Student: The target is a NIPSNAP domain-containing protein, and the site is a mostly helical surface with adjoining loops.

Its sequence is: MLVEQRTYWLKPGSVSTFLSLYEAEGLAIQAGALGRLLGYYFSETGDLNRVIQLWGFDSFEDRTRRKAILSGNPQWKSFVGRAGSMIERQSTELLTPAPFSPVS

The starting antibody Fv is: VH: QVQLVQSGAEVKKPGASVKVSCKAFGYTFTDDYIHWVRQAPGQGLEWVGWINPRRDRARYAQKFQGRVTMTRDTSISTAYMELSRLRSDDTAVYYCARVTPTYFTLLQSWGQGTMVTVSS VL: DIQMTQSPSSVSASVGDRVTIACQASQYIYDELNWYQQRPGKAPQLLIYAASRLQSGVPSRFSGSGSGTDFTLTINSLQPEDFATYYCQQYYSLPRTFGGGTKLEIK

Computed backbone of the complex, before any changes:
Amino acid sequence: MLVEQRTYWLKPGSVSTFLSLYEAEGLAIQAGALGRLLGYYFSETGDLNRVIQLWGFDSFEDRTRRKAILSGNPQWKSFVGRAGSMIERQSTELLTPAPFSPVS
Amino acid sequence: QVQLVQSGAEVKKPGASVKVSCKAFGYTFTDDYIHWVRQAPGQGLEWVGWINPRRDRARYAQKFQGRVTMTRDTSISTAYMELSRLRSDDTAVYYCARVTPTYFTLLQSWGQGTMVTVSS
Amino acid sequence: DIQMTQSPSSVSASVGDRVTIACQASQYIYDELNWYQQRPGKAPQLLIYAASRLQSGVPSRFSGSGSGTDFTLTINSLQPEDFATYYCQQYYSLPRTFGGGTKLEIK
């Protein structure tokens, strides 16, 4: 399994608003397209105003295909158009689960 | 084992309201959305909406907007669907269902259904 | 809303037969389609997700295929427990919508 960690740095004070909008309008669309949400978090300490997501994929090819499904979805595009101004920076990291990981 | 147990059958007159309950067992109730789907006699399945039990937030199919309210009581792991201003074409079996935690869109665990009959 | 059209509405078949059920979406939904089985008097049960992936515990005689707008459920070598109604359902967009169903009856 391939794991993608996505991190958003949100505008200060917008974490609750972002999470509410995502839950209402984005989550079901993104999870349907990407298939496997492993976890969704926001920061308690350190760099505040972060949202951290973990997504699972079968392979790089599976990730490419599922990302194309998501990016082509009009309801996802609508969500991004409404939520995108709250995101100041984002990054992605691709990870391989360790053999003892609960998720492999 | 995951189980959803629904309230018993109801007979109502046009213009009344009905409230169906769905009690969850075998998982953390607030982790997963509860979907409501209905099936008129001899007909197919129709999505009514969902509730996020953690946030007490619901989204409804536009056809039901203004007549349906979905709520929950987390202390007893129970979701509710209330449908008001009942018409004869609201006669149906009403199912609650939850998705697995991994896929959020797969209706894998279903309640047994609640028959709601609307007749004069 | 995405309309889901199933055909045929019913089919009669015998134990051991191969049956094919079609589902068509009113717009492109990639592979974001589920198949459900509903036995008389019972709640629906998930058979197939992502158009072609078997849910855990589903016998290998069930298979799904298709993408885009045209999808097929195939049952090879029918068993007595397979006589039920089958529904497709899209999860590409909200609201979630189902096909009208296909009733599989014993011949």

Tutor: All structures and outcomes here are computed predictions, untested by experiment. Numbering is sequential along each chain. Binder residues carry VH or VL, and the rest belong to the target.

Student: Tell me whether VH tryptophan 50 to phenylalanine leaves binding better or worse.

Tutor: Far better, by prediction, and this design becomes the template for further replacements. VH Trp50 rests against Ala28, whereas the smaller ring only grazes Glu23. Elsewhere, VL Ser93 gains a hydrogen bond to Gln75 and VL Tyr92 loses one to the Gly72 backbone. These shifts do not readily explain so large a gain.

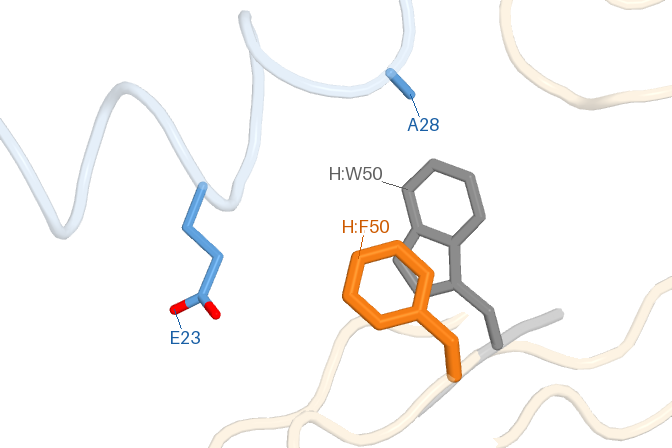
VH tryptophan 50 to phenylalanine, with the old side chain gray, the new one orange, and target Glu23 and Ala28 blue. Only one of the repeated predictions is pictured each time, with dashes for its possible hydrogen bonds; the text goes by what most predictions agree on, which may be fewer bonds.

Student: Predict what VH phenylalanine 104 to leucine with VL glutamate 32 to tyrosine does to target engagement.

Tutor: Engagement is expected to weaken. VL Tyr32 adds contacts with Ala33 and Ile69, but VH Leu104 keeps only Leu27 and Ala31, losing Ala28, and VH Tyr33 no longer lies against Glu23. Leucine may cover that nonpolar patch less fully, though either replacement could be responsible.

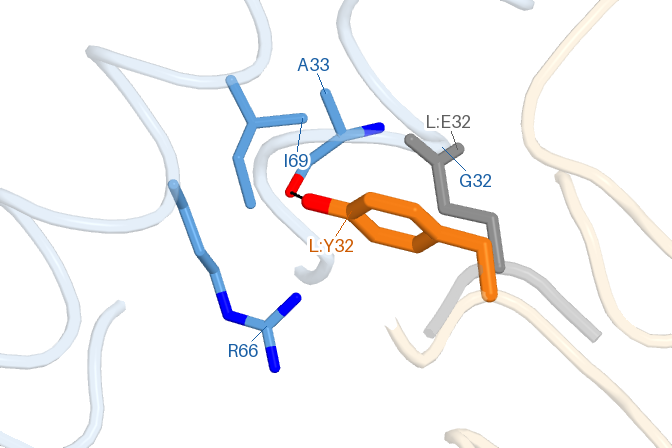
VL glutamate 32 to tyrosine, near target Gly32, Ala33, Arg66 and Ile69.

Student: Would VL tyrosine 92 to isoleucine with VL serine 93 to tryptophan make binding worse or better?

Tutor: Far worse, as modelled. In the template, VL Tyr92 sits against Asn73 with a backbone hydrogen bond, and VL Ser93 bonds to Gln75. The new design cannot be placed reliably, so its contacts are unknown.

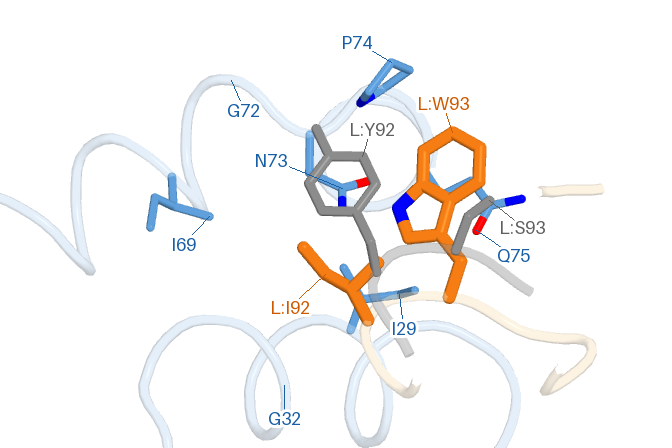
VL tyrosine 92 to isoleucine and serine 93 to tryptophan, overlaid on the template's pose near target Asn73 and Gln75.

Student: Is binding better or worse with VL tyrosine 91 to glutamine and VL tyrosine 92 to threonine?

Tutor: The prediction is far worse. VL Thr92 keeps the backbone bond to Asn73 but loses the ring's packing, and VL Gln91 hardly reaches Gly32, where tyrosine nestles. VH contacts around Glu23 and Leu27 also shift. The aromatic rings probably supply surface that smaller polar groups cannot.

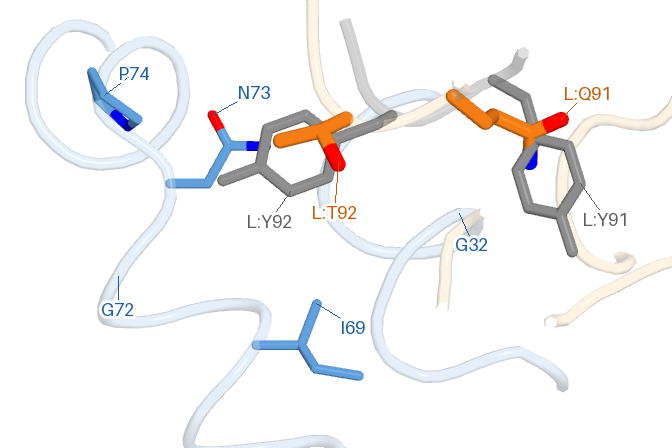
VL tyrosine 91 to glutamine and tyrosine 92 to threonine, near target Gly32 and Asn73.

Student: What happens to engagement with VH tyrosine 33 to lysine and VL tyrosine 30 to isoleucine?

Tutor: It is predicted to be much weaker, with no trustworthy pose. In the template, VH Tyr33 presses against Glu23 and hydrogen-bonds to it, while VL Tyr30 covers Ile69. Lysine could in principle pair with glutamate, but that does not seem to offset losing both rings.

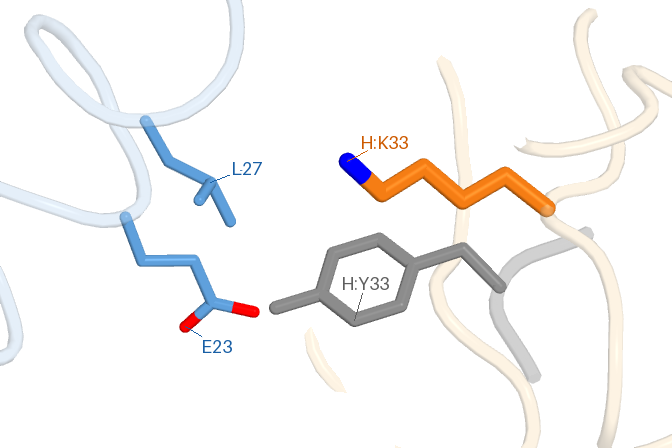
VH tyrosine 33 to lysine, near target Glu23 and Leu27.

Student: Hypothetically, would VH asparagine 52 to histidine with VH arginine 57 to tyrosine hurt or help?

Tutor: It hurts predicted binding greatly. VH His52 retains the hydrogen bond to Glu23. VH Tyr57, however, leans on Ala24, giving up arginine's Ser20 contact and Glu23 salt bridge. That lost charge pair is a plausible cause, although VH Arg55 picks up a bridge to Glu23.

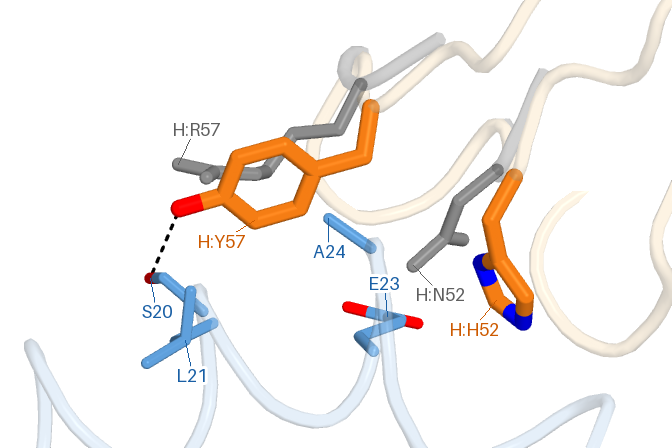
VH asparagine 52 to histidine and arginine 57 to tyrosine near target Ser20, Glu23 and Ala24, with the template overlaid on the new pose.

Student: Tell me how VH threonine 102 to glutamate with VH leucine 106 to arginine compares with the template.

Tutor: Predicted binding is better, and both replacements carry forward. VH Glu102 keeps threonine's backbone hydrogen bond to Leu37 and adds packing and a salt bridge with Arg36. VH position 106 makes no lasting target contact either way, so the new charge pair is the likelier explanation, though it is not isolated.

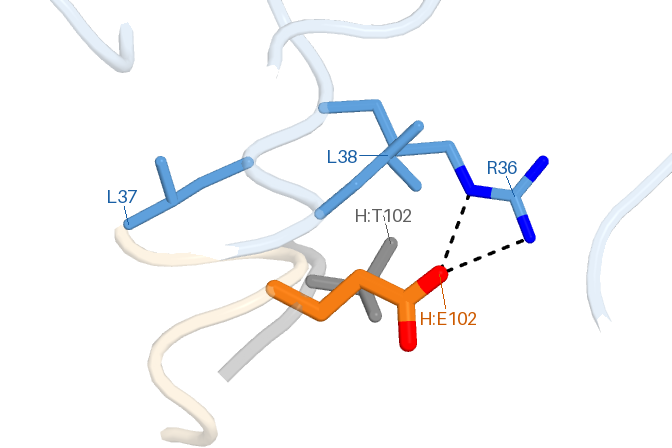
VH threonine 102 to glutamate, near target Arg36, Leu37 and Leu38.

Student: Predict the consequence of VL arginine 53 to glycine.

Tutor: Much weaker engagement is expected, and the pose becomes uncertain. VL Arg53 forms a salt bridge with Asp58. Glycine cannot, and it may also loosen the loop.

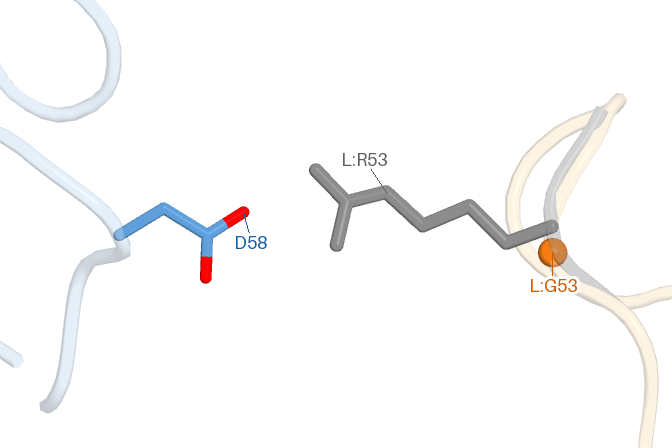
VL arginine 53 to glycine, overlaid on the template's pose near target Asp58.

Student: Would VH tyrosine 103 to arginine with VL arginine 53 to lysine be worse or better?

Tutor: Far worse in the predictions, with no dependable placement. VH Tyr103 lies along Arg36 and hydrogen-bonds to it, so arginine there might be repelled. VL Lys53 keeps the charge but may reach Asp58 less well. The two effects cannot be separated.

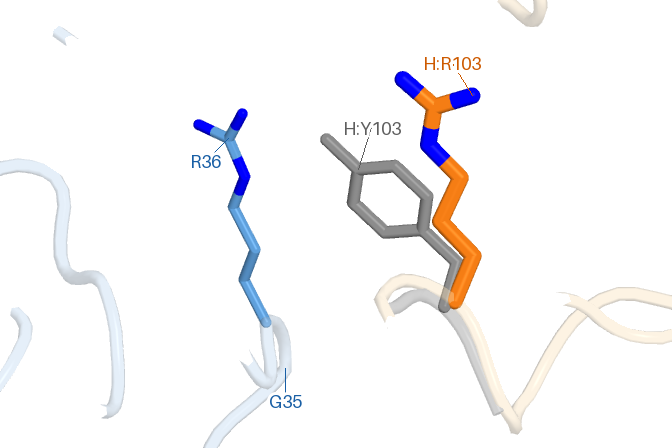
VH tyrosine 103 to arginine, overlaid on the template's pose near target Gly35 and Arg36.

Student: Does VH phenylalanine 50 to tryptophan with VL serine 93 to leucine leave binding better or worse?

Tutor: Better, as computed, making this the template. VL Ser93 by now only brushes Ile29 and Gln75, whereas leucine settles against Pro74 and Gln75. VH Trp50 meets Glu23 more fully than phenylalanine, and VH Arg57 gains a hydrogen bond to Ser20, although VL Asp31 loses a salt bridge to Arg66. Added packing may explain the gain. Since phenylalanine is favored in the starting design, either the preference depends on context or leucine outweighs a cost.

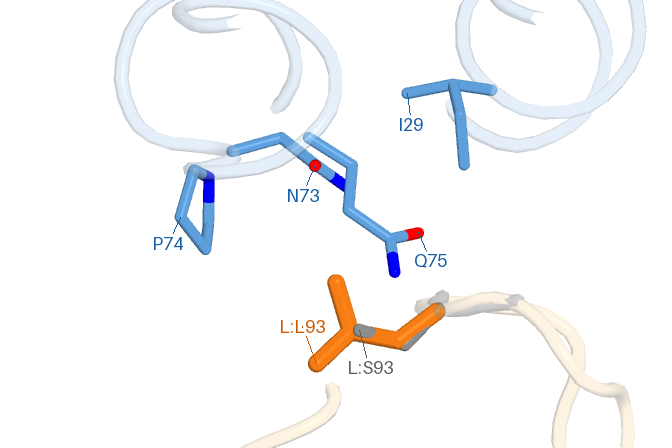
VL serine 93 to leucine, near target Ile29, Pro74 and Gln75.

Student: How does engagement respond to VH tyrosine 103 to isoleucine with VL leucine 93 to isoleucine?

Tutor: It is predicted to fall sharply. VL Ile93 still touches Pro74 and Gln75, but VH Ile103 loses tyrosine's hold on Arg36, which suggests that the missing tyrosine is the main cost.

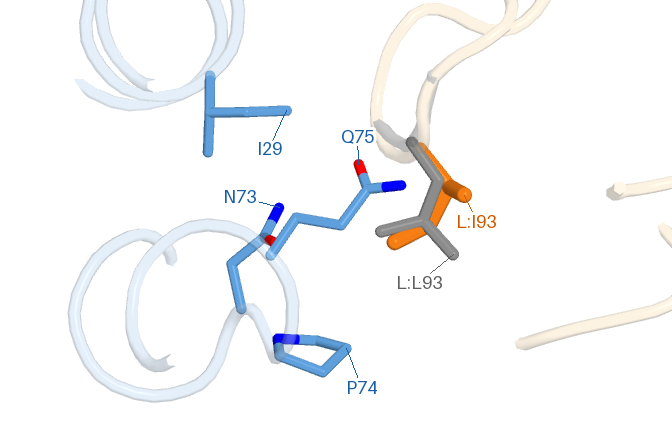
VL leucine 93 to isoleucine, near target Pro74 and Gln75.

Student: Would VH tyrosine 103 to tryptophan with VL glutamate 32 to leucine worsen or improve binding?

Tutor: Neither; predicted binding is about equal, so the template stays. VH Trp103 lacks the hydrogen bond to Arg36 but lies across Gly35 and Arg36. VL Leu32 keeps Gly32 and adds Ile69, and VL Arg96 gains a bond to the Ala28 backbone. Another aromatic ring appears tolerable beside Arg36, at least in this pairing.

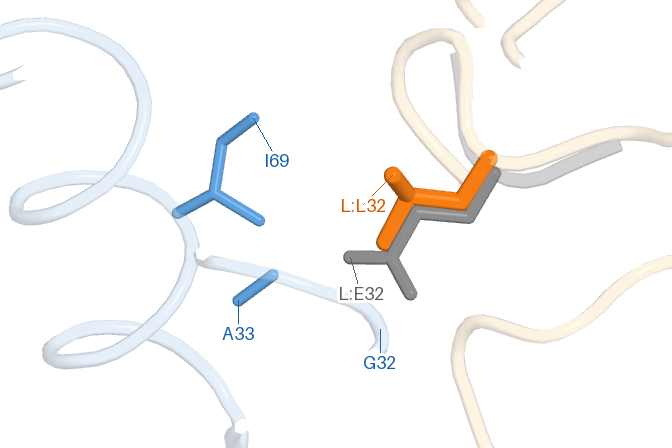
VL glutamate 32 to leucine, near target Gly32, Ala33 and Ile69.

Student: Tell me whether VH tyrosine 33 to aspartate is better or worse.

Tutor: Far worse, by prediction, and no reliable pose emerges. The replacement removes the ring and hydroxyl that engage Glu23, and probably sets one negative charge near another.

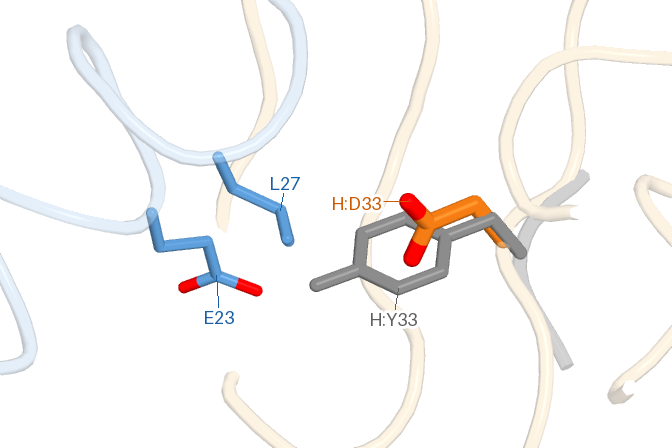
VH tyrosine 33 to aspartate, overlaid on the template's pose near target Glu23 and Leu27.

Student: Predict the effect of VL glutamate 32 to tryptophan with VL arginine 96 to valine.

Tutor: Modelled engagement is much weaker. VL Trp32 spreads from Gly32 onto Ala33 and Ile69, but VL Val96 loses arginine's faint touch on Ala28, and VH Phe104 loses Ala31. The bulky ring may disturb neighboring loops, or the arginine may support them.

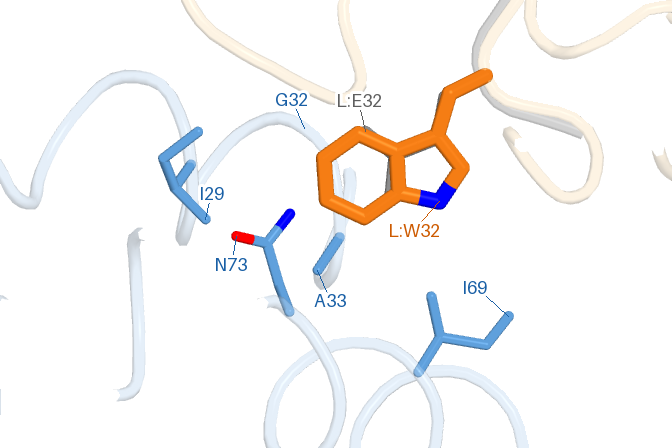
VL glutamate 32 to tryptophan, near target Gly32, Ala33 and Ile69.

Student: Hypothetically, would VL glutamate 32 to glycine make binding worse or better?

Tutor: Neither, as modelled, and the template is unchanged. The contact with target Gly32 disappears, while VL Asp31 regains its bridge to Arg66 and VL Tyr92 reaches Ile69. The glutamate side chain seems dispensable.

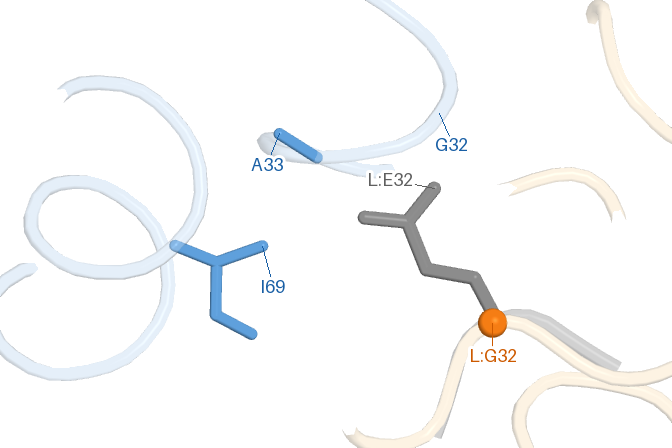
VL glutamate 32 to glycine, near target Gly32, Ala33 and Ile69.

Student: Is binding better or worse with VL leucine 93 to serine and VL leucine 94 to isoleucine?

Tutor: It is predicted to be worse. VL Ser93 loses Pro74 and only skims Ile29 and Gln75. VL Ile94 keeps Ala28 and the backbone bond to Gln75 but loses Ile29. Both reduce packing, so either may contribute.

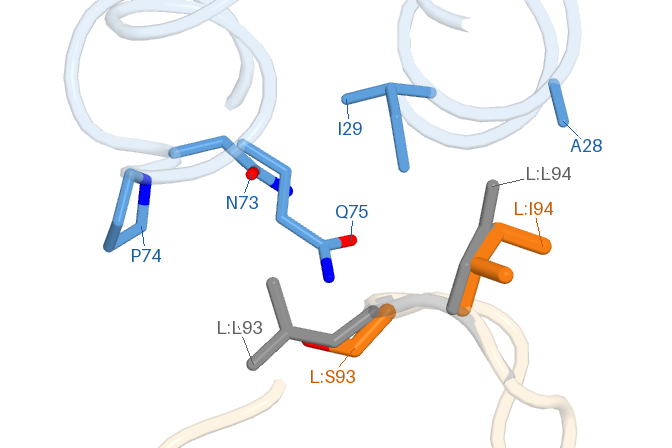
VL leucine 93 to serine and leucine 94 to isoleucine, near target Ala28, Ile29, Pro74 and Gln75.

Student: Which design is best overall?

Tutor: The one carrying VH Glu102, VH Arg106 and VL Leu93, with VH Trp50 as at the start. It is predicted to bind far better than the starting design.

Its sequence is: VH: QVQLVQSGAEVKKPGASVKVSCKAFGYTFTDDYIHWVRQAPGQGLEWVGWINPRRDRARYAQKFQGRVTMTRDTSISTAYMELSRLRSDDTAVYYCARVTPEYFTRLQSWGQGTMVTVSS VL: DIQMTQSPSSVSASVGDRVTIACQASQYIYDELNWYQQRPGKAPQLLIYAASRLQSGVPSRFSGSGSGTDFTLTINSLQPEDFATYYCQQYYLLPRTFGGGTKLEIK

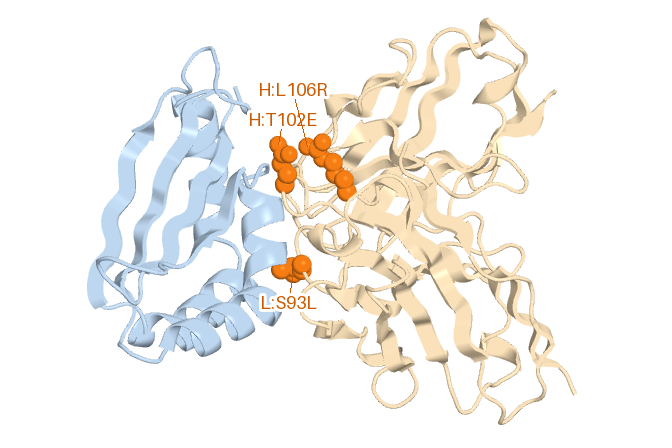
The final complex, with the target pale blue, the binder pale orange and side chains that differ from the start as orange spheres.

Student: So what does this target want from a binder?

Tutor: The predictions favor complementary charges: VH Arg57 for Glu23, VH Glu102 for Arg36, VL Arg53 for Asp58 and VL Asp31 for Arg65. They favor aromatic rings too, with VH Tyr33 on Glu23, VH Tyr103 or perhaps tryptophan on Arg36, VH Phe104 over Leu27, Ala28 and Ala31, and VL Tyr30, Tyr91 and Tyr92 against target Ile69, Gly32 and Asn73. Leucine suits VL positions 93 and 94, beside Pro74 and Ile29 respectively.

They disfavor losing the arginine salt bridges, placing like charges beside Glu23 or Arg36, and trading those rings for nonaromatic side chains, though much of that evidence comes from paired replacements. No design with extra bulk at VL position 32 improves on its template, despite touching more of the target there.